# Minibinder against an Acinetobacter peptidase

The target is a peptidase from Acinetobacter, shown here as a sequence that may be only one domain of it.

Target sequence: MCVLTLTGCQQSTHLSPTIPANLLEPCADLQKLESGQGKEVLLWSIDTVAKYNDCKAKHGAIVKALK

Starting minibinder, 94 residues: SGRYLIAVKIFGIFTRISIKLGDFKFLSEAFELFKELMEPKVEKNPRIRSRYEKVVSILDEVLKNIISSEATLNLVLHHMRALAEVVEEDEAAN

The structures and the changes in binding on this page are all computed; none of them has been measured.

## Helix 2 against K39, L42 and L43

The first variant is R3→L/L33→A/L37→I, with one edit in the binder's helix 1 and two in helix 2. Relative to the starting design, it is likely beneficial for binding the target. In the starting design, R3 forms a salt bridge with target D47, and L33 packs against target K39, L42 and L43. After the edits, L3 only grazes I46, and A33 keeps K39 alone. I37 now packs against L43, while the binder's own E36 gains a salt bridge with K39. The smaller A33 may leave room for I37 to reach L43, though the edits are not separated. All three carry forward as the new baseline.

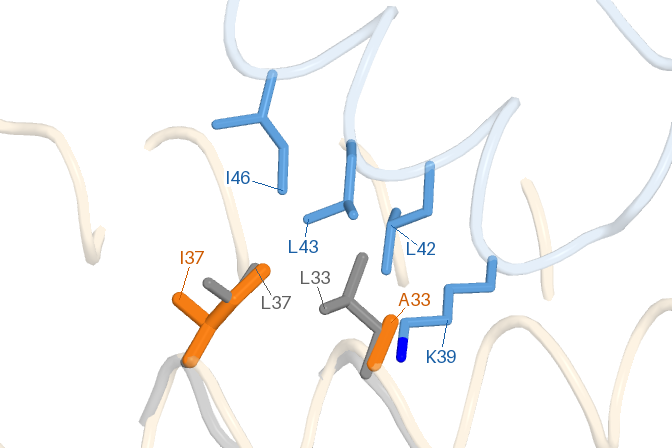
Close-up of L33→A and L37→I, with the old side chains in gray, the new ones in orange and target residues K39, L42, L43 and I46 in blue. Each close-up shows one of several predicted models, with close polar atoms joined by dashes; the description keeps to bonds found in a majority of the models.

The next variant, F14→H/F26→T/A33→W, changes both helices. Scored against the target, it gives a large predicted loss in affinity. In the baseline, F14 packs on target V41, L42 and S45, F26 covers Q37, G38 and V41, and A33 sits on K39. With the edits in place, the model no longer settles on a reliable docked position, so there are no new contacts to interpret. Threonine is smaller than phenylalanine and has no aromatic ring, so T26 probably covers the G38 region less well. The share of each edit stays unknown, and the baseline is unchanged.

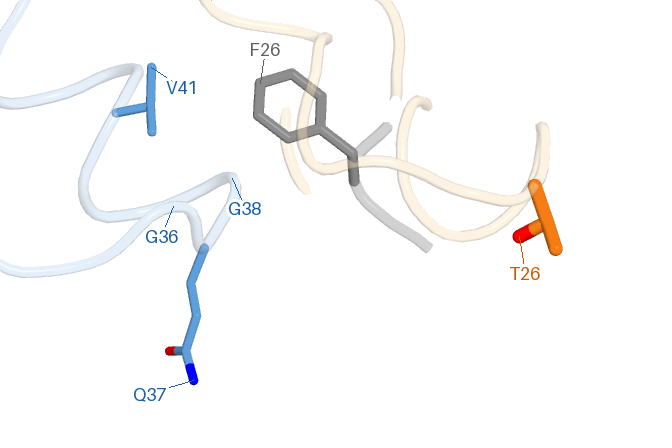
Close-up of F26→T, with the variant laid onto the earlier design's pose, beside target residues G36, Q37, G38 and V41.

Variant A33→L/I66→D restores leucine in helix 2 and puts an acid in a binder loop. Its predicted effect on binding is negative, though not drastic. L33 regains target L42 and L43 alongside K39, but I37 loses its own packing on L43. Neither I66 nor D66 has a steady target contact. The larger leucine probably competes with I37 for L43, which would also fit the first variant. The loop edit may contribute too, so the loss can't be pinned on position 33 alone. A33 and I66 stay in the baseline.

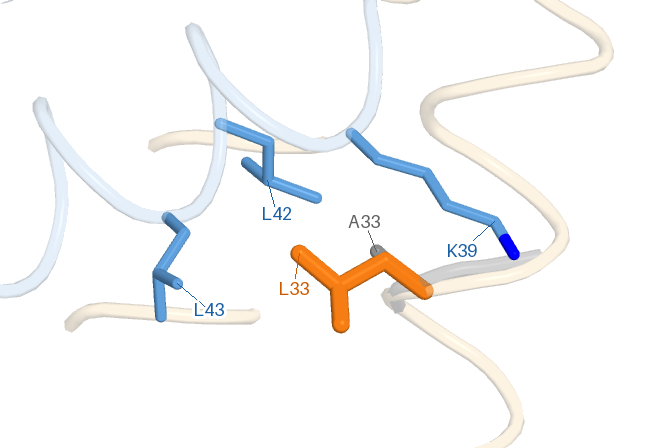
Close-up of A33→L beside target residues K39, L42 and L43.

## Around G38, L42 and I46

Variant F11→Y/E29→A touches helix 1 and helix 2. Its affinity for the target is predicted to fall far below the baseline's. F11 normally packs on target L42, while the side chain of E29 hydrogen-bonds to the backbone of G38 and also packs there. The edited binder has no dependable predicted placement on the target. Alanine's side chain can't form a hydrogen bond, so losing that link to G38 is a plausible part of the problem. F11→Y may matter as well. Neither edit is kept.

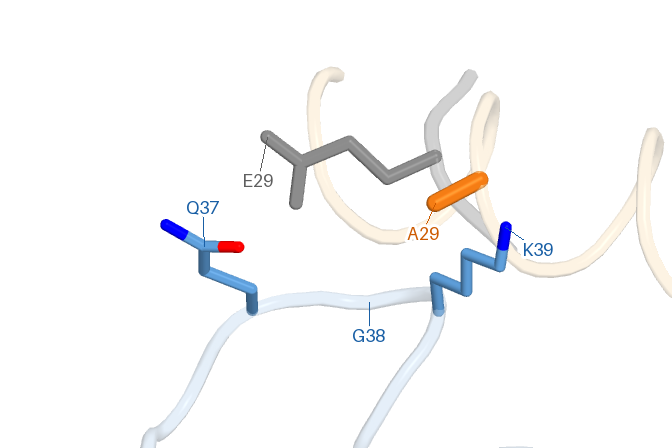
Close-up of E29→A, with the variant laid onto the earlier design's pose, beside target residues Q37, G38 and K39.

Variant I10→Q is a single edit in the middle of helix 1. The predicted direction for binding to the target is sharply downward. I10 packs on target L42 and I46 in the baseline. In the variant, the binder docks differently, and Q10 lies against target C27, K58 and H59 instead. The contacts show that the binder has moved, but they don't explain why this one edit would move it. I10 remains in the baseline.

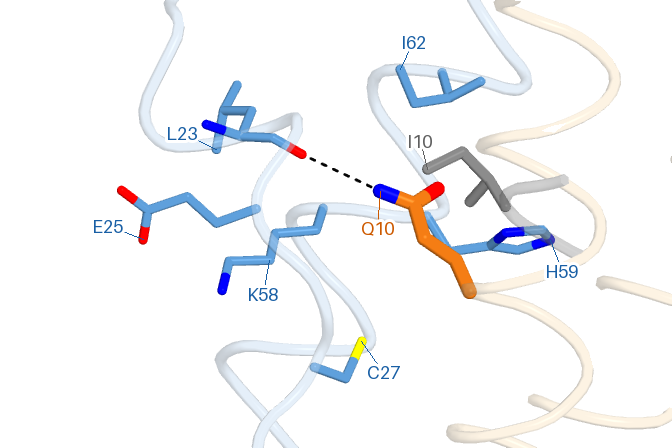
Close-up of I10→Q, with the old binder laid onto the new pose, beside target residues L23, E25, C27, K58, H59 and I62.

Variant A7→L/F26→W enlarges a side chain on each helix. When the two edits are applied, contact with the target should weaken severely. A7 packs on target I46, and L7 adds L42 to that. W26 keeps G38 and V41 and hydrogen-bonds through its side chain to the backbone of G36, but gives up Q37. Elsewhere, I10 trades I46 for S45, and I37 loses L43. The added bulk probably disturbs these neighboring contacts, though the pair doesn't show which edit does more harm. The baseline keeps A7 and F26.

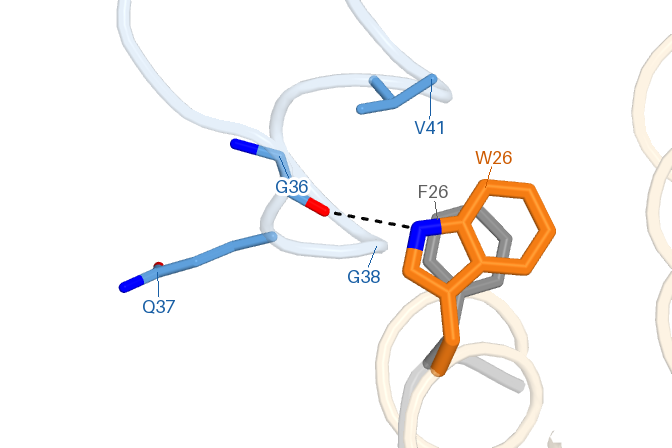
Close-up of F26→W beside target residues G36, Q37, G38 and V41.

## Position 10 and residues away from the contact

Variant M38→L is a single edit in helix 2. Relative to the baseline, it is likely beneficial for binding the target. Neither M38 nor L38 has a steady contact with the target. The listed change is on the other helix, where I10 now also packs on target S45. That extra contact accompanies the predicted gain, but nothing in the interface shows how position 38 would cause it. L38 joins the baseline.

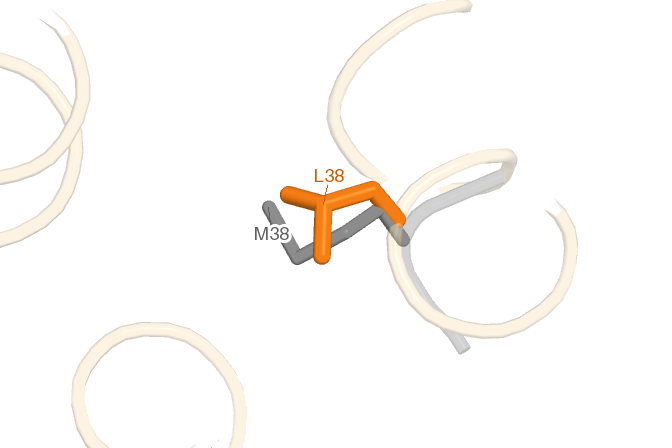
Close-up of M38→L, where no target residue is close enough to be drawn.

I10→Q now returns as a variant of the updated baseline. Scored against the target, it again gives a large predicted loss in affinity. I10 packs here on target L42, S45, I46 and V49. With glutamine in its place, the model finds no trustworthy docking position, unlike the earlier test, where it found a different one. There are no usable contacts for Q10, so the cause stays open. The baseline keeps I10.

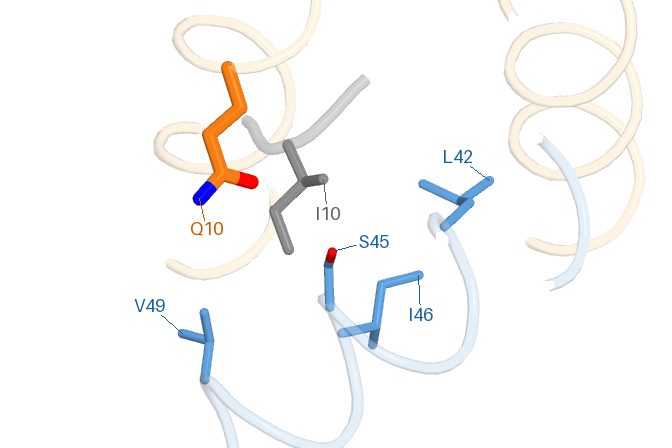
Close-up of I10→Q, with the variant laid onto the earlier design's pose, beside target residues L42, S45, I46 and V49.

Variant I10→Q/A71→E pairs the same glutamine with an acid in helix 4. Its predicted effect on binding is positive. Q10 now hydrogen-bonds to target S45 and packs on S45, I46 and V49, giving up the L42 contact that I10 had. F14 also gains packing on S45. A polar glutamine is a reasonable partner for the polar S45, but Q10 alone fares badly on this same baseline. E71 has no steady target contact, so the interface doesn't explain why the pair behaves differently. Both edits enter the baseline together.

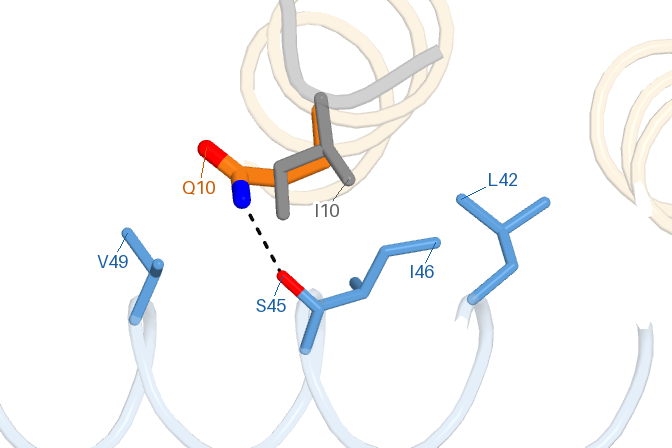
Close-up of I10→Q beside target residues L42, S45, I46 and V49.

## Helix 2 at G38

Variant F26→Q changes one helix 2 residue. Its affinity for the target is predicted to fall far below the baseline's. F26 packs on target Q37, G38 and V41. Q26 hydrogen-bonds through its side chain to the backbone of G36, but packs only on G38. F14 shifts as well, gaining G38 and losing L42 and S45. Polar glutamine is probably a poorer partner for nonpolar V41 than phenylalanine is, and the new hydrogen bond doesn't appear to make up for that. F26 stays.

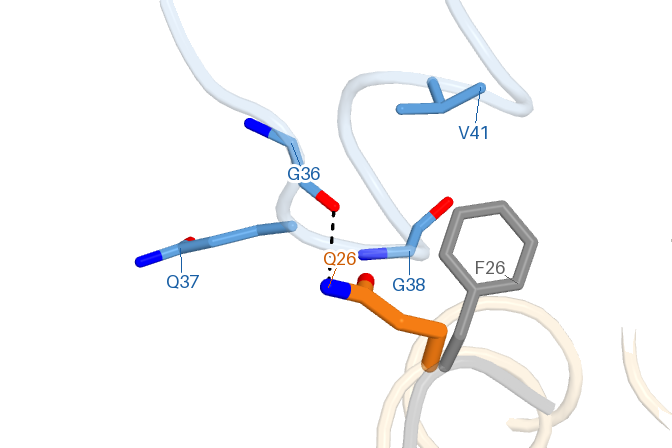
Close-up of F26→Q beside target residues G36, Q37, G38 and V41.

Variant E29→Y, also in helix 2, tests a single edit. The predicted direction for binding to the target is steeply downward. E29 packs on target Q37 and G38, and its side chain hydrogen-bonds to the backbone of G38. No credible pose emerges for the tyrosine version. Tyrosine is much bulkier than glutamate, so it may not fit in the same space beside G38. The baseline keeps E29.

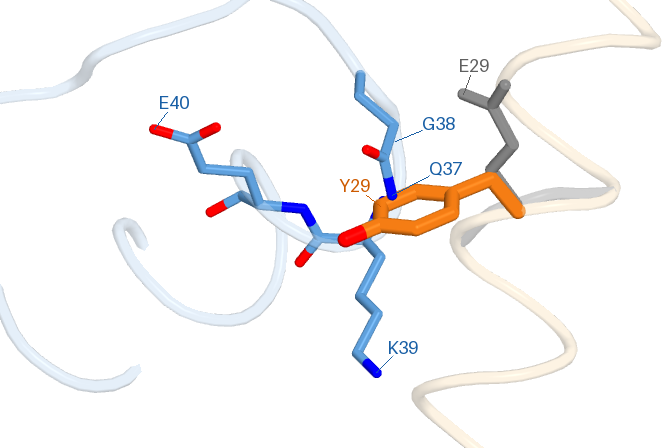
Close-up of E29→Y, with the variant laid onto the earlier design's pose, beside target residues Q37, G38, K39 and E40.

## Helix 1 and its neighbors on helix 2

Variant I6→F/Q10→V/F14→I reshapes helix 1. When the edits are applied, contact with the target should weaken severely. In the baseline, I6 packs on target I46, V49 and A50, Q10 hydrogen-bonds to S45, and F14 covers V41, L42 and S45. The variant's docking is too uncertain to read. Valine's side chain can't hydrogen-bond to S45 as Q10 does, which may contribute, but the edits aren't separated. None carries forward.

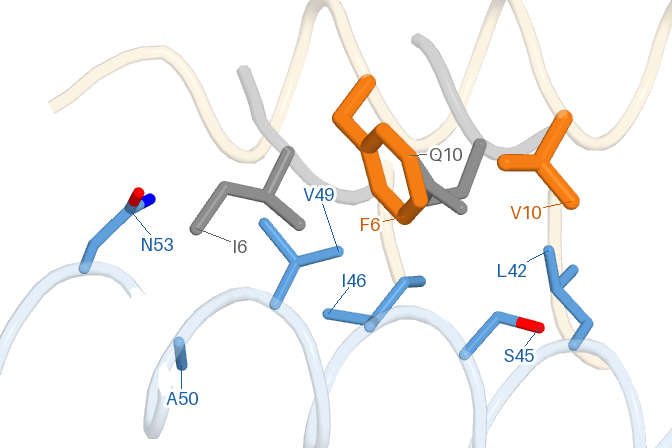
Close-up of I6→F and Q10→V beside target residues L42, S45, I46, V49, A50 and N53.

Variant A7→W/Q10→F/F34→W adds aromatic bulk to both helices. Relative to the baseline, it is likely highly detrimental to binding the target. A7 packs on target I46, Q10 contacts S45, I46 and V49, and F34 lies only at the edge of L42. The model offers no convincing arrangement for the edited binder. Tryptophan is far larger than alanine, so W7 may crowd the helix against I46. The other edits could be equally to blame, and the baseline is unchanged.

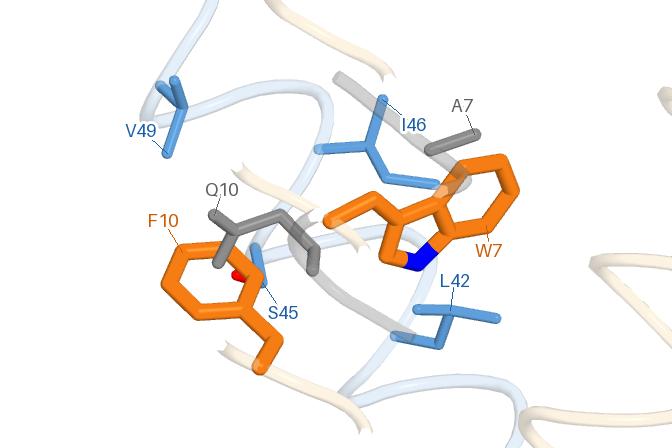
Close-up of Q10→F and A7→W, with the variant laid onto the earlier design's pose, beside target residues L42, S45, I46 and V49.

Variant L3→K/E36→Y alters two peripheral contacts. Scored against the target, it gives a large predicted loss in affinity. L3 lightly touches target I46 and A50, and E36 lies close to K39. With both edits, the predicted docking falls apart. Replacing E36 removes a negative charge near the positive K39, which is a possible reason, though K3 can't be ruled out. L3 and E36 are retained.

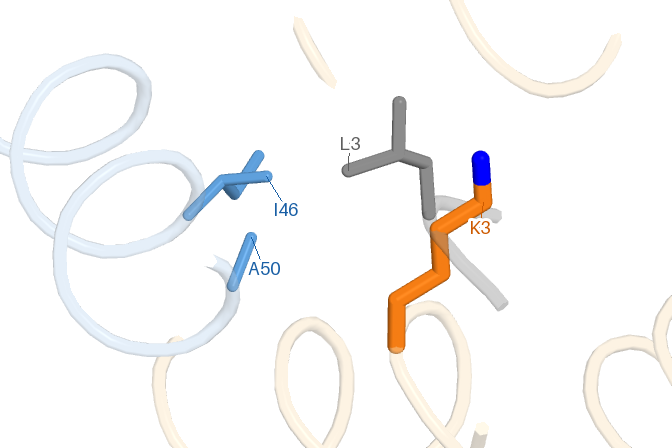
Close-up of L3→K, with the variant laid onto the earlier design's pose, beside target residues I46 and A50.

Variant I6→W/F11→R/F26→V changes packing residues on both helices. Its predicted effect on binding is strongly negative. I6 packs on target I46, V49 and A50, F11 on L42, and F26 on Q37, G38 and V41. Again, the model can't place the binder with confidence. A charged arginine is probably a poor replacement for F11 against nonpolar L42, but the other edits may also contribute. The baseline keeps all the original residues.

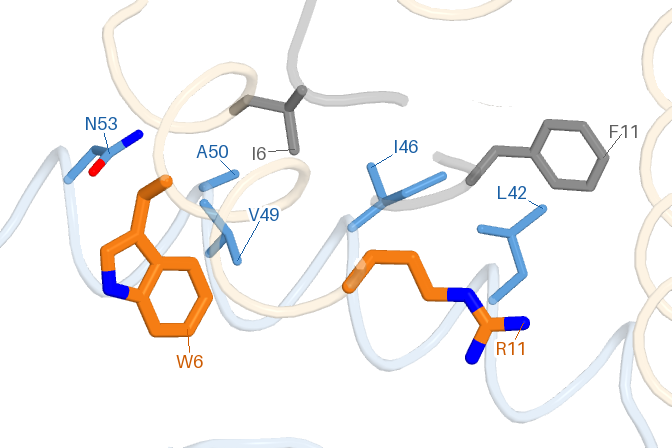
Close-up of I6→W and F11→R, with the variant laid onto the earlier design's pose, beside target residues L42, I46, V49, A50 and N53.

Variant F14→W/F26→K/A30→P spans both helices. Its affinity for the target is predicted to fall far below the baseline's. W14 packs on target G38 and V41, but loses the L42 and S45 contacts of F14. K26 has no steady contact in place of F26's packing on Q37, G38 and V41. P30 keeps A30's contact with G38 and adds L42. Exchanging an aromatic ring for a charged chain at position 26 probably costs packing, but the edits remain entangled. None is adopted.

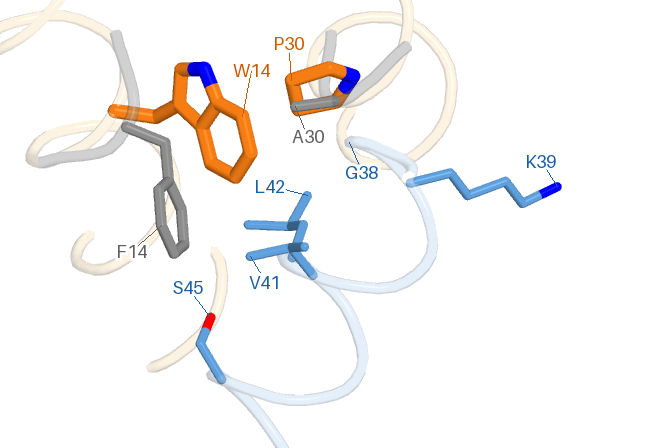
Close-up of F14→W and A30→P beside target residues G38, K39, V41, L42 and S45.

## The final design

The best design is the I10→Q/A71→E variant, which also carries L3, A33, I37 and L38. Its binding is predicted to be far better than the starting design's.

Final sequence: SGLYLIAVKQFGIFTRISIKLGDFKFLSEAFEAFKEILEPKVEKNPRIRSRYEKVVSILDEVLKNIISSEETLNLVLHHMRALAEVVEEDEAAN

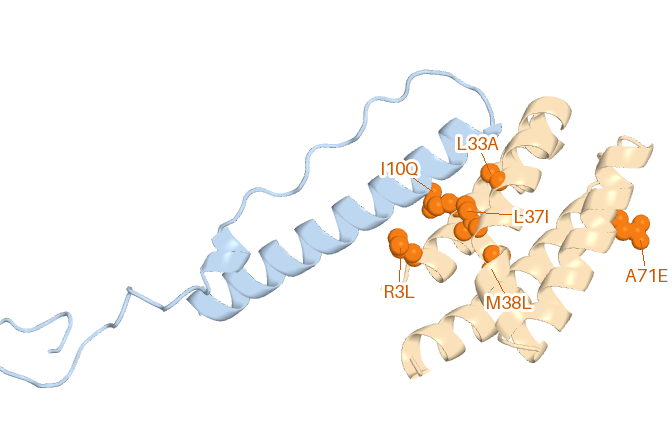
The whole final complex, with the target in pale blue, the binder in pale orange and the side chains that differ from the start as orange spheres.

## What this target wants from a binder

The predictions favor two binder helices packed against target residues G38 to A50. On helix 2, F26 looks hardest to replace: glutamine fails there on its own, and threonine, tryptophan, valine and lysine fail in combinations. E29 is favored beside G38, where its side chain reaches the backbone. Tyrosine fails there alone, and alanine fails alongside another edit.

Near K39, L42 and L43, the predictions favor a small A33 with I37 on L43, and an acid at position 36. The evidence for each comes from combined edits.

On helix 1, the favored pattern is nonpolar I6, small A7, and aromatic F11 and F14 against V41, L42, I46, V49 and A50. Larger residues at 6 and 7, and the replacements tried at 11 and 14, all accompany large predicted losses, but never in isolation. Q10 suits S45 only in the company of E71; without it, the same glutamine fails. The predictions therefore favor treating those two as a pair, and avoiding bulky or charged swaps in the packed core.